# Shaping a minibinder against a PadR family regulator

The starting design was a helical minibinder of 85 residues, modelled against a PadR family transcriptional regulator from Theionarchaea archaeon.

Target sequence: MTYNIVNPTIPFRAKARNETETGHKNREKTGDDRVEEERTERDPKFEKSLISGIISLVLLSIISTSREPLYGYLIWKKMETRENGNVTLKQGTIYPVLRMLQKEGLLESKIRASDSGPARRYYWITAKGEATLKIWKESWYSARDFVEKILGGETNE

Starting binder: NEEEEKEIEEARRKLMEWIEHEMNVVQALLNEKRASGSSDEKEIEELEEELENLKELVKKASSYEELEEAEDSLYEIFERVSELQ

Predicted starting complex, target first:
């Protein structure tokens, strides 16, 4: 019935436990009043657009740095963890991207049995994928530097 | 040959097991969205119908390739369910 015991949706399990473990103040980062005050309004549509444009780079990098093959939930969870729980993409949105990367020869996958659960599709990076990732990282760093110069107003000179 | 056919059938069985597991995950997510009350019930019912149709396709699939196509369809449904309010 339940897929991963770690349910990514907070309301389902958080609500069941909040009444007994309440003390959840969610104000522990009050050391930065300006950030919270300045960031009361967010634009989730824009944020999703940003990550969607680089999602292939992100997923390929996560898989490349893993010492072992990963299945989809773990890949998504690693992305969520690096964003401190501010993941703007839902778990189900990564699977078409993983499939595309596999079709392009950047990933391989295989269904494997698991010791503690159902069979799962595991992914790992190919040699072509590693070479492609290197190129994509350099493109990203150039784009990042360009954007930072524009946003930072580095030169009016 | 006979040994190759056994390997193909085992791969097909493992893929079917994976697909069936993931269809249950998607159904559980749909149930969660319905319980929250924030999603459009008509959209939920449409996605459930698509999922049920996919379950029938998986039952009728006779080759590994047909199961791979079903898996791709499942990913599309999963994405849409994940994006529900």
């Amino acid at each position: 019935m339940t897929y991963n015991i770690v349910n990514p949706t907070i309301p389902f399990r958080a609500k069941a436990r909040n009444e007994t473990e309440t003390g959840h103040k969610n104000r522990e980062k009050t050391g930065d009043d300006r950030v919270e005050e300045e960031r009361t309004e967010r634009d989730p549509k824009f944020e999703k657009s940003l990550i969607s444009g680089i999602i292939s780079l992100v997923l390929l990098s996560i898989i490349s740095t893993s010492r072992e093959p990963l299945y989809g939930y773990l890949i998504w969870k690693k992305m969520e963890t690096r964003e401190n729980g501010n993941v703007t993409l839902k778990q189900g949105t990564i699977y078409p991207v993983l499939r595309m990367l596999q079709k392009e020869g950047l990933l391989e996958s295989k269904i494997r049995a698991s010791d503690s659960g159902p069979a799962r599709r595991y992914y790992w990076i190919t040699a072509k994928g590693e070479a492609t990732l290197k190129i994509w990282k350099e493109s990203w760093y150039s784009a990042r530097d360009f954007v930072e110069k524009i946003l930072g107003g580095e030169t009016n000179e | 040959n006979e040994e190759e056919e056994k390997e193909i059938e085992e791969a097909r069985r493992k893929l079917m097991e994976w697909i069936e597991h993931e269809m249950n995950v998607v159904q559980a997510l749909l149930n969660e969205k319905r319980a929250s009350g924030s999603s459009d019930e008509k959209e939920i019912e449409e996605l459930e119908e698509e999922l049920e149709n996919l379950k029938e396709l998986v039952k009728k699939a006779s080759s590994y390739e047909e199961l791979e196509e079903a898996e791709d369809s499942l990913y599309e449904i999963f994405e849409r369910v994940s994006e529900l309010q």

The binder rested on the target through two helices. Helix 1 laid K14, L15, W18 and H21 against the target's I111 and the stretch from P118 to R121. Helix 3 set Y75 and F78 against the target surface around Y95, flanked by salt bridges: binder E71 to target R121, D72 to target R99 and K103, and E83 to target K48.

Every structure and binding outcome here came from a prediction model, and none was measured. Each candidate was compared with the parent, the best design up to that point.

## The inner face of helix 3

The first candidate carried E68H, replacing a glutamate that only grazed target R99. Computed binding went down, and the model could not place the binder with confidence. Removing a negative charge beside a basic patch may have been the cost.

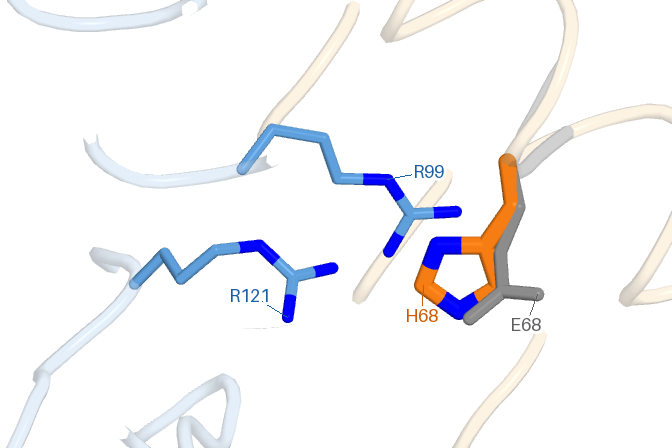
E68H near target R99 and R121, overlaid on the parent's pose, with the old side chain gray, the new one orange and target residues blue. Dashes in these pictures mark polar contacts in a single prediction; the text follows the consensus of the predictions, so the two can differ.

F78L changed a phenylalanine that lay against target G92 and Y95. This candidate came out far behind in the prediction, with no reliable placement. Leucine is also hydrophobic, so the result suggested a need for the ring's size or flatness. Glycine leaves the backbone exposed, offering a surface that a ring can cover well.

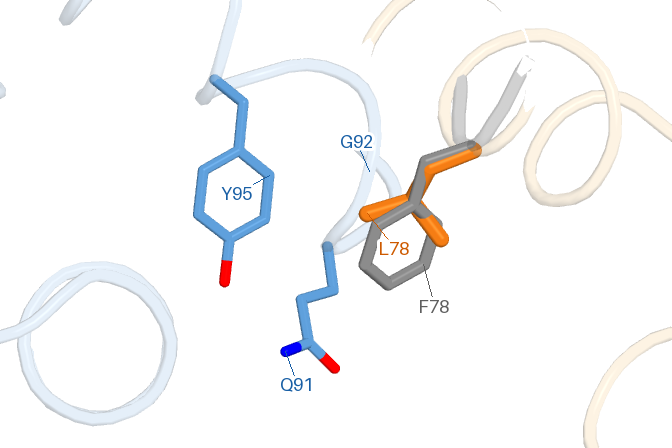
F78L on the parent's pose, beside target Q91, G92 and Y95.

## Contacts along both helices

On helix 1, K14W replaced a lysine that leaned on target I111. It was predicted to diminish binding sharply, and the pose became uncertain. A rigid indole may have fitted poorly where a flexible chain had sufficed.

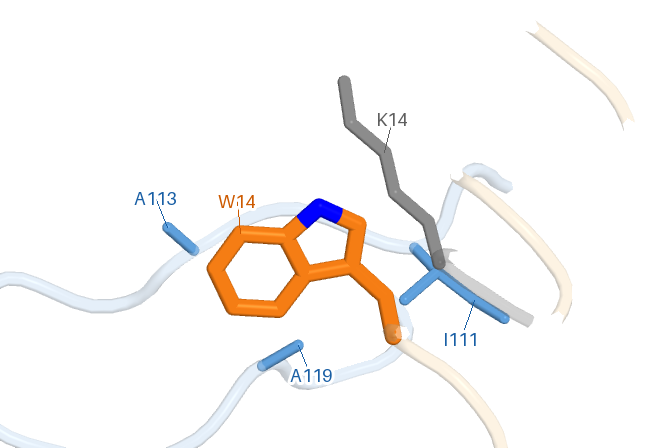
K14W with target I111, A113 and A119.

Y75E/E79A altered a tyrosine resting on target Y95 and P96 and a glutamate touching target T93. The pair was expected to reduce affinity, and gave no dependable pose. Trading an aromatic ring for a charge over a largely nonpolar surface was a plausible cause, though the two mutations were not separated.

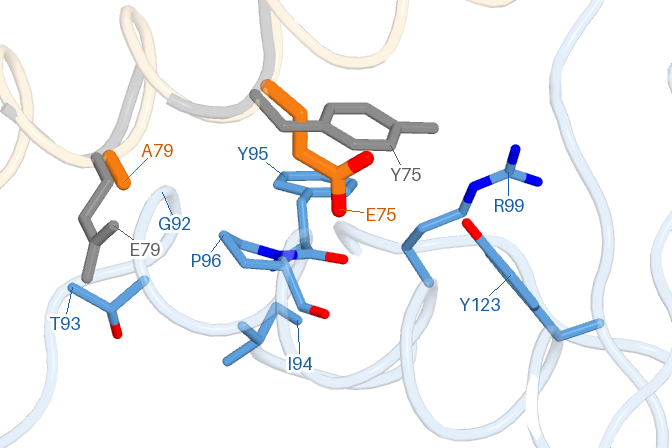
Y75E/E79A on the parent's pose, with target G92 through P96, R99 and Y123.

K14W/D72W combined the tryptophan at 14, where lysine had met target I111, with replacement of the aspartate that bridged to target R99 and K103. Computed binding fell steeply, and the binder's position was unresolved. Tryptophan cannot form salt bridges, but K14W alone had already caused a large drop, so little could be learned about position 72.

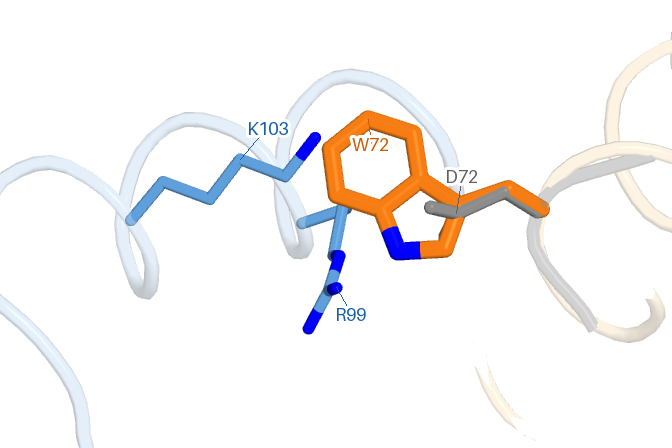
The D72W mutation on the parent's pose, facing target R99 and K103.

Next came E71Q/Y75R, at the glutamate paired with target R121 and the tyrosine over target Y95 and P96. The prediction put it well behind the parent, without a trustworthy pose. Together the mutations removed a ring and made the binder more positive opposite an already basic surface, either of which could have hurt.

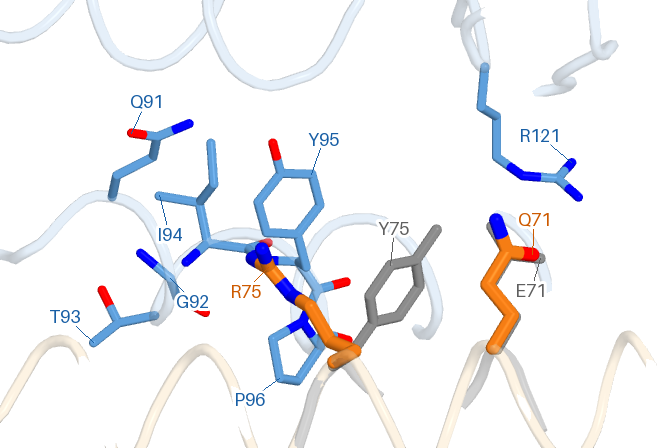
E71Q/Y75R on the parent's pose, with target Q91 through P96 and R121.

In D72F/E76D, the aspartate bridging to target R99 and K103 became aromatic, and a glutamate that brushed target P96 was shortened. Predicted binding declined, and no clear arrangement emerged. Losing the charge at 72 seemed the likelier cause, although E76D could have contributed.

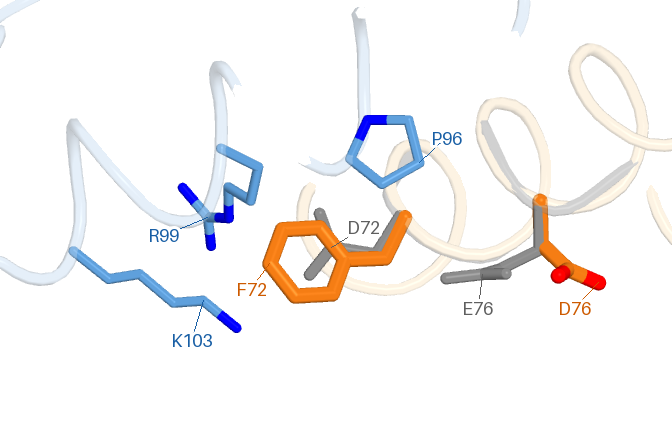
D72F/E76D on the parent's pose, near target P96, R99 and K103.

S82A removed the hydroxyl from a serine that touched target K90 and hydrogen-bonded to the backbone of target G92. This small mutation was expected to reduce affinity greatly, and left the docking in doubt. The hydrogen bond probably helped anchor the end of helix 3.

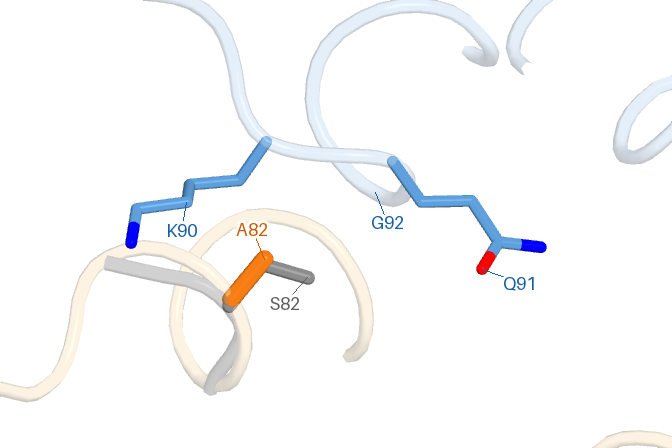
S82A on the parent's pose, alongside target K90, Q91 and G92.

## Helix 1 and the target's strands

L15A/E32K trimmed a leucine that contacted target I111 and reversed the charge of a glutamate with no lasting target contact. Computed binding went down a long way, and the model settled on no convincing pose. Alanine may have been too short to reach the isoleucine, but the charge reversal could also have mattered. The starting design remained the parent.

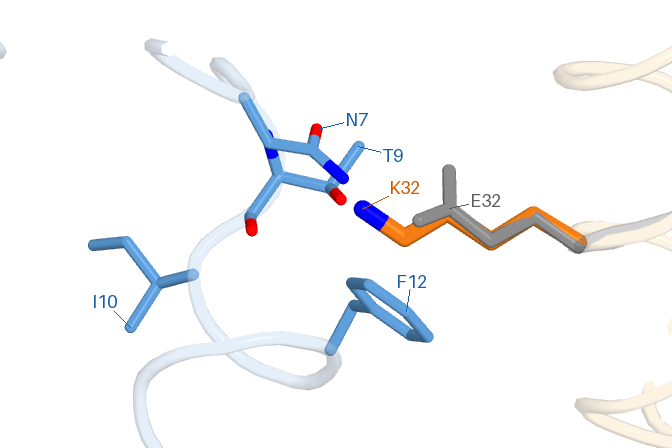
The E32K mutation on the parent's pose, with target N7, T9, I10 and F12.

L15Y/W18Y changed that same leucine on target I111, along with the tryptophan lying across target I111, R120 and R121. The candidate came out far ahead in the prediction and became the parent. The pose shifted: Y15 kept the contact with I111, while Y18 retained the tryptophan's partners and also reached target A119. A larger residue at 15 and a smaller ring at 18 may have fitted this surface better, though neither could be credited alone.

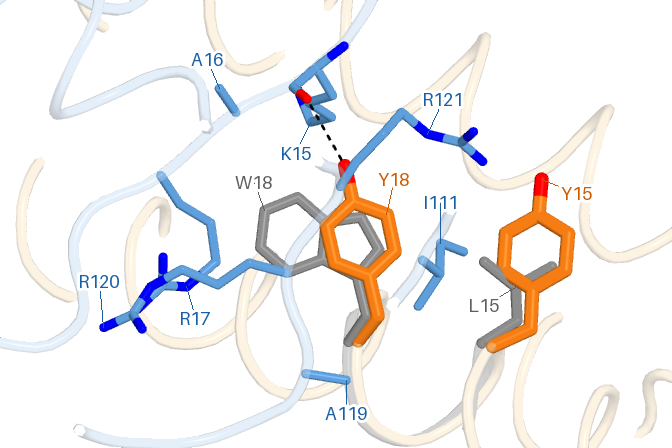
L15Y/W18Y, with the old binder overlaid on the new pose, near target K15, A16, R17, I111 and A119 through R121.

## The end of helix 3

S82D put a charge on the serine that met target K90 and the G92 backbone. It was predicted to diminish binding. The aspartate kept both interactions, but the pose moved and binder E79 lost touch with target T93. A hydrogen bond alone thus seemed insufficient, and serine's small, neutral side chain may have mattered too.

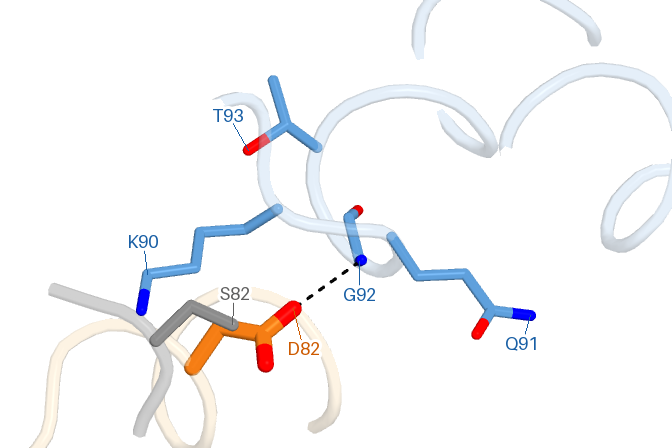
S82D beside target K90 through T93.

S82Q/E83L lengthened the same serine and replaced the glutamate that bridged to target K48 and touched target T93. Computed binding dropped heavily, and the binder could not be placed reliably. Glutamine may have been too long for the serine's site, and leucine could not keep the salt bridge. Their separate effects were unknown.

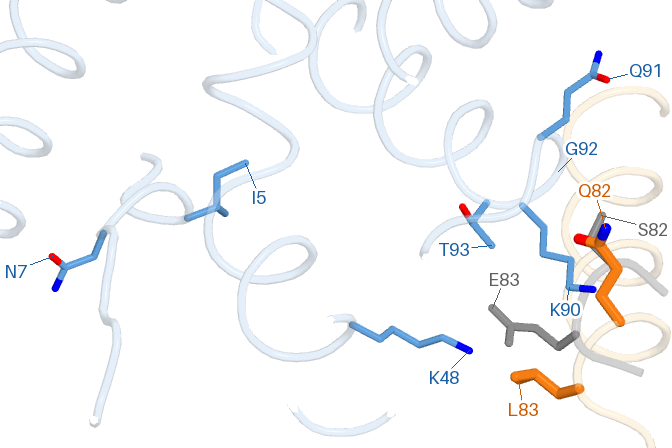
S82Q/E83L with target I5, N7, K48 and K90 through T93.

F78R/Q85L changed the phenylalanine, which now lay against target Q91, G92 and Y95, and a terminal glutamine with no persistent contact. This pair was expected to reduce affinity substantially. The binder adopted a different pose, in which neither new residue held on to the target. As with F78L, loss of the ring was the likely reason, though Q85L was not tested separately.

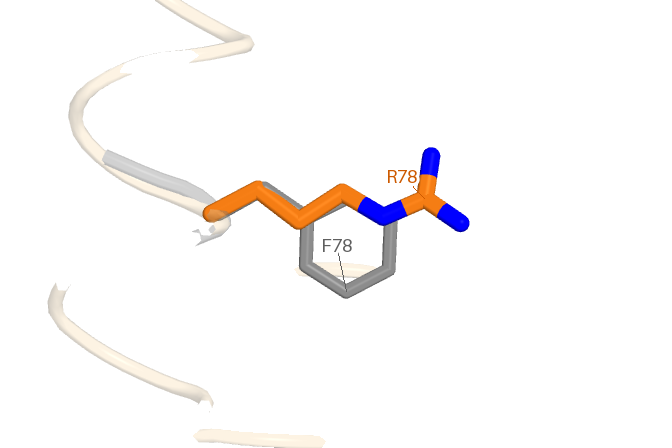
The F78R mutation, with the old binder overlaid on the new pose and no target residue near enough to draw.

## Around target Y95, P96 and R99

E68D/E79A shortened two glutamates: E68, which had no stable contact in this parent, and E79, which touched target T93. Computed binding went up, and both mutations were carried forward. In a shifted pose, D68 formed salt bridges with target R99 and K103, and A79 sat against target T93 and P96. Binder Y15 gained a hydrogen bond to target R121, and binder E71 settled against R99 and R121.

Unlike histidine, aspartate preserved the negative charge at 68, and alanine may have let the helix sit closer. E79A had also appeared with Y75E, in a candidate that fell behind, so its own contribution remained uncertain.

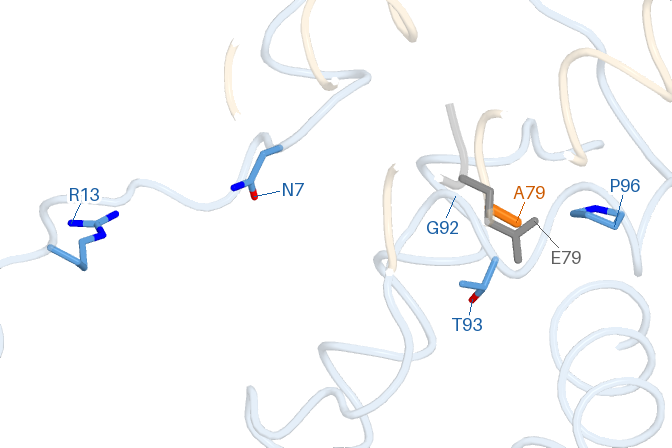
The E79A mutation with target N7, R13, G92, T93 and P96.

E22M replaced a helix 1 glutamate that made no consistent contact with the target. It was predicted to boost binding and was kept. M22 reached target Y95, and binder F78 regained contact with target Q91. Meanwhile Y15 lost its hydrogen bond, D68 its bridge to target K103, and A79 its contact with target T93. Placing a flexible, nonpolar side chain against the tyrosine ring apparently outweighed those losses.

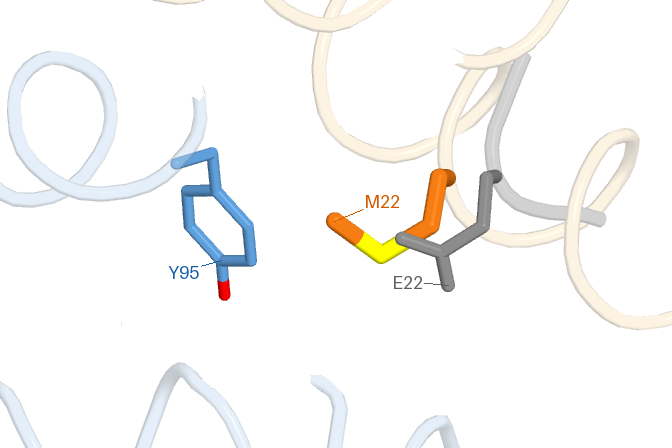
E22M next to target Y95.

## What the target wants from a binder

The best design overall carried L15Y/W18Y/E22M/E68D/E79A. It came out far ahead of the starting design in the prediction, with a confidently modelled interface.

Final binder: NEEEEKEIEEARRKYMEYIEHMMNVVQALLNEKRASGSSDEKEIEELEEELENLKELVKKASSYEELDEAEDSLYEIFARVSELQ

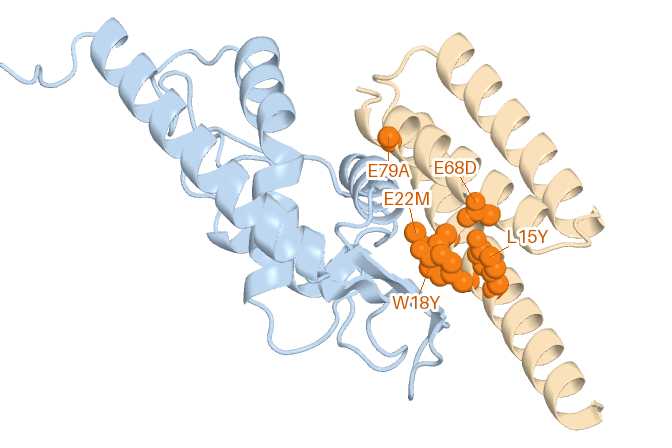
The whole final complex, with the target pale blue, the binder pale orange and side chains that differ from the start as orange spheres.

The predictions favored aromatic and nonpolar cover over two areas. On the target's strands and adjoining loop, binder Y15 and Y18 shared I111, Y18 extended across A119 to R121, and H21 met P118. Around the target's Y95 and P96, the favored arrangement had rings at binder positions 75 and 78, methionine at 22 and a small alanine at 79.

Around that center, the predictions favored acidic binder residues: D68, E71 and D72 facing the target's R99, K103 and R121, and E83 facing its K48. At binder position 82, serine did best of the residues tried, offering a small, neutral hydrogen-bonding group to the target's G92 backbone.

The clearest things to avoid, each tested alone, were tryptophan at 14, histidine at 68, leucine at 78, and alanine or aspartate at 82. Candidates that removed the ring at 75, trimmed position 15 to alanine, or neutralized 71, 72 or 83 also had weaker predicted binding, but those mutations came in pairs, so the evidence against each was less direct.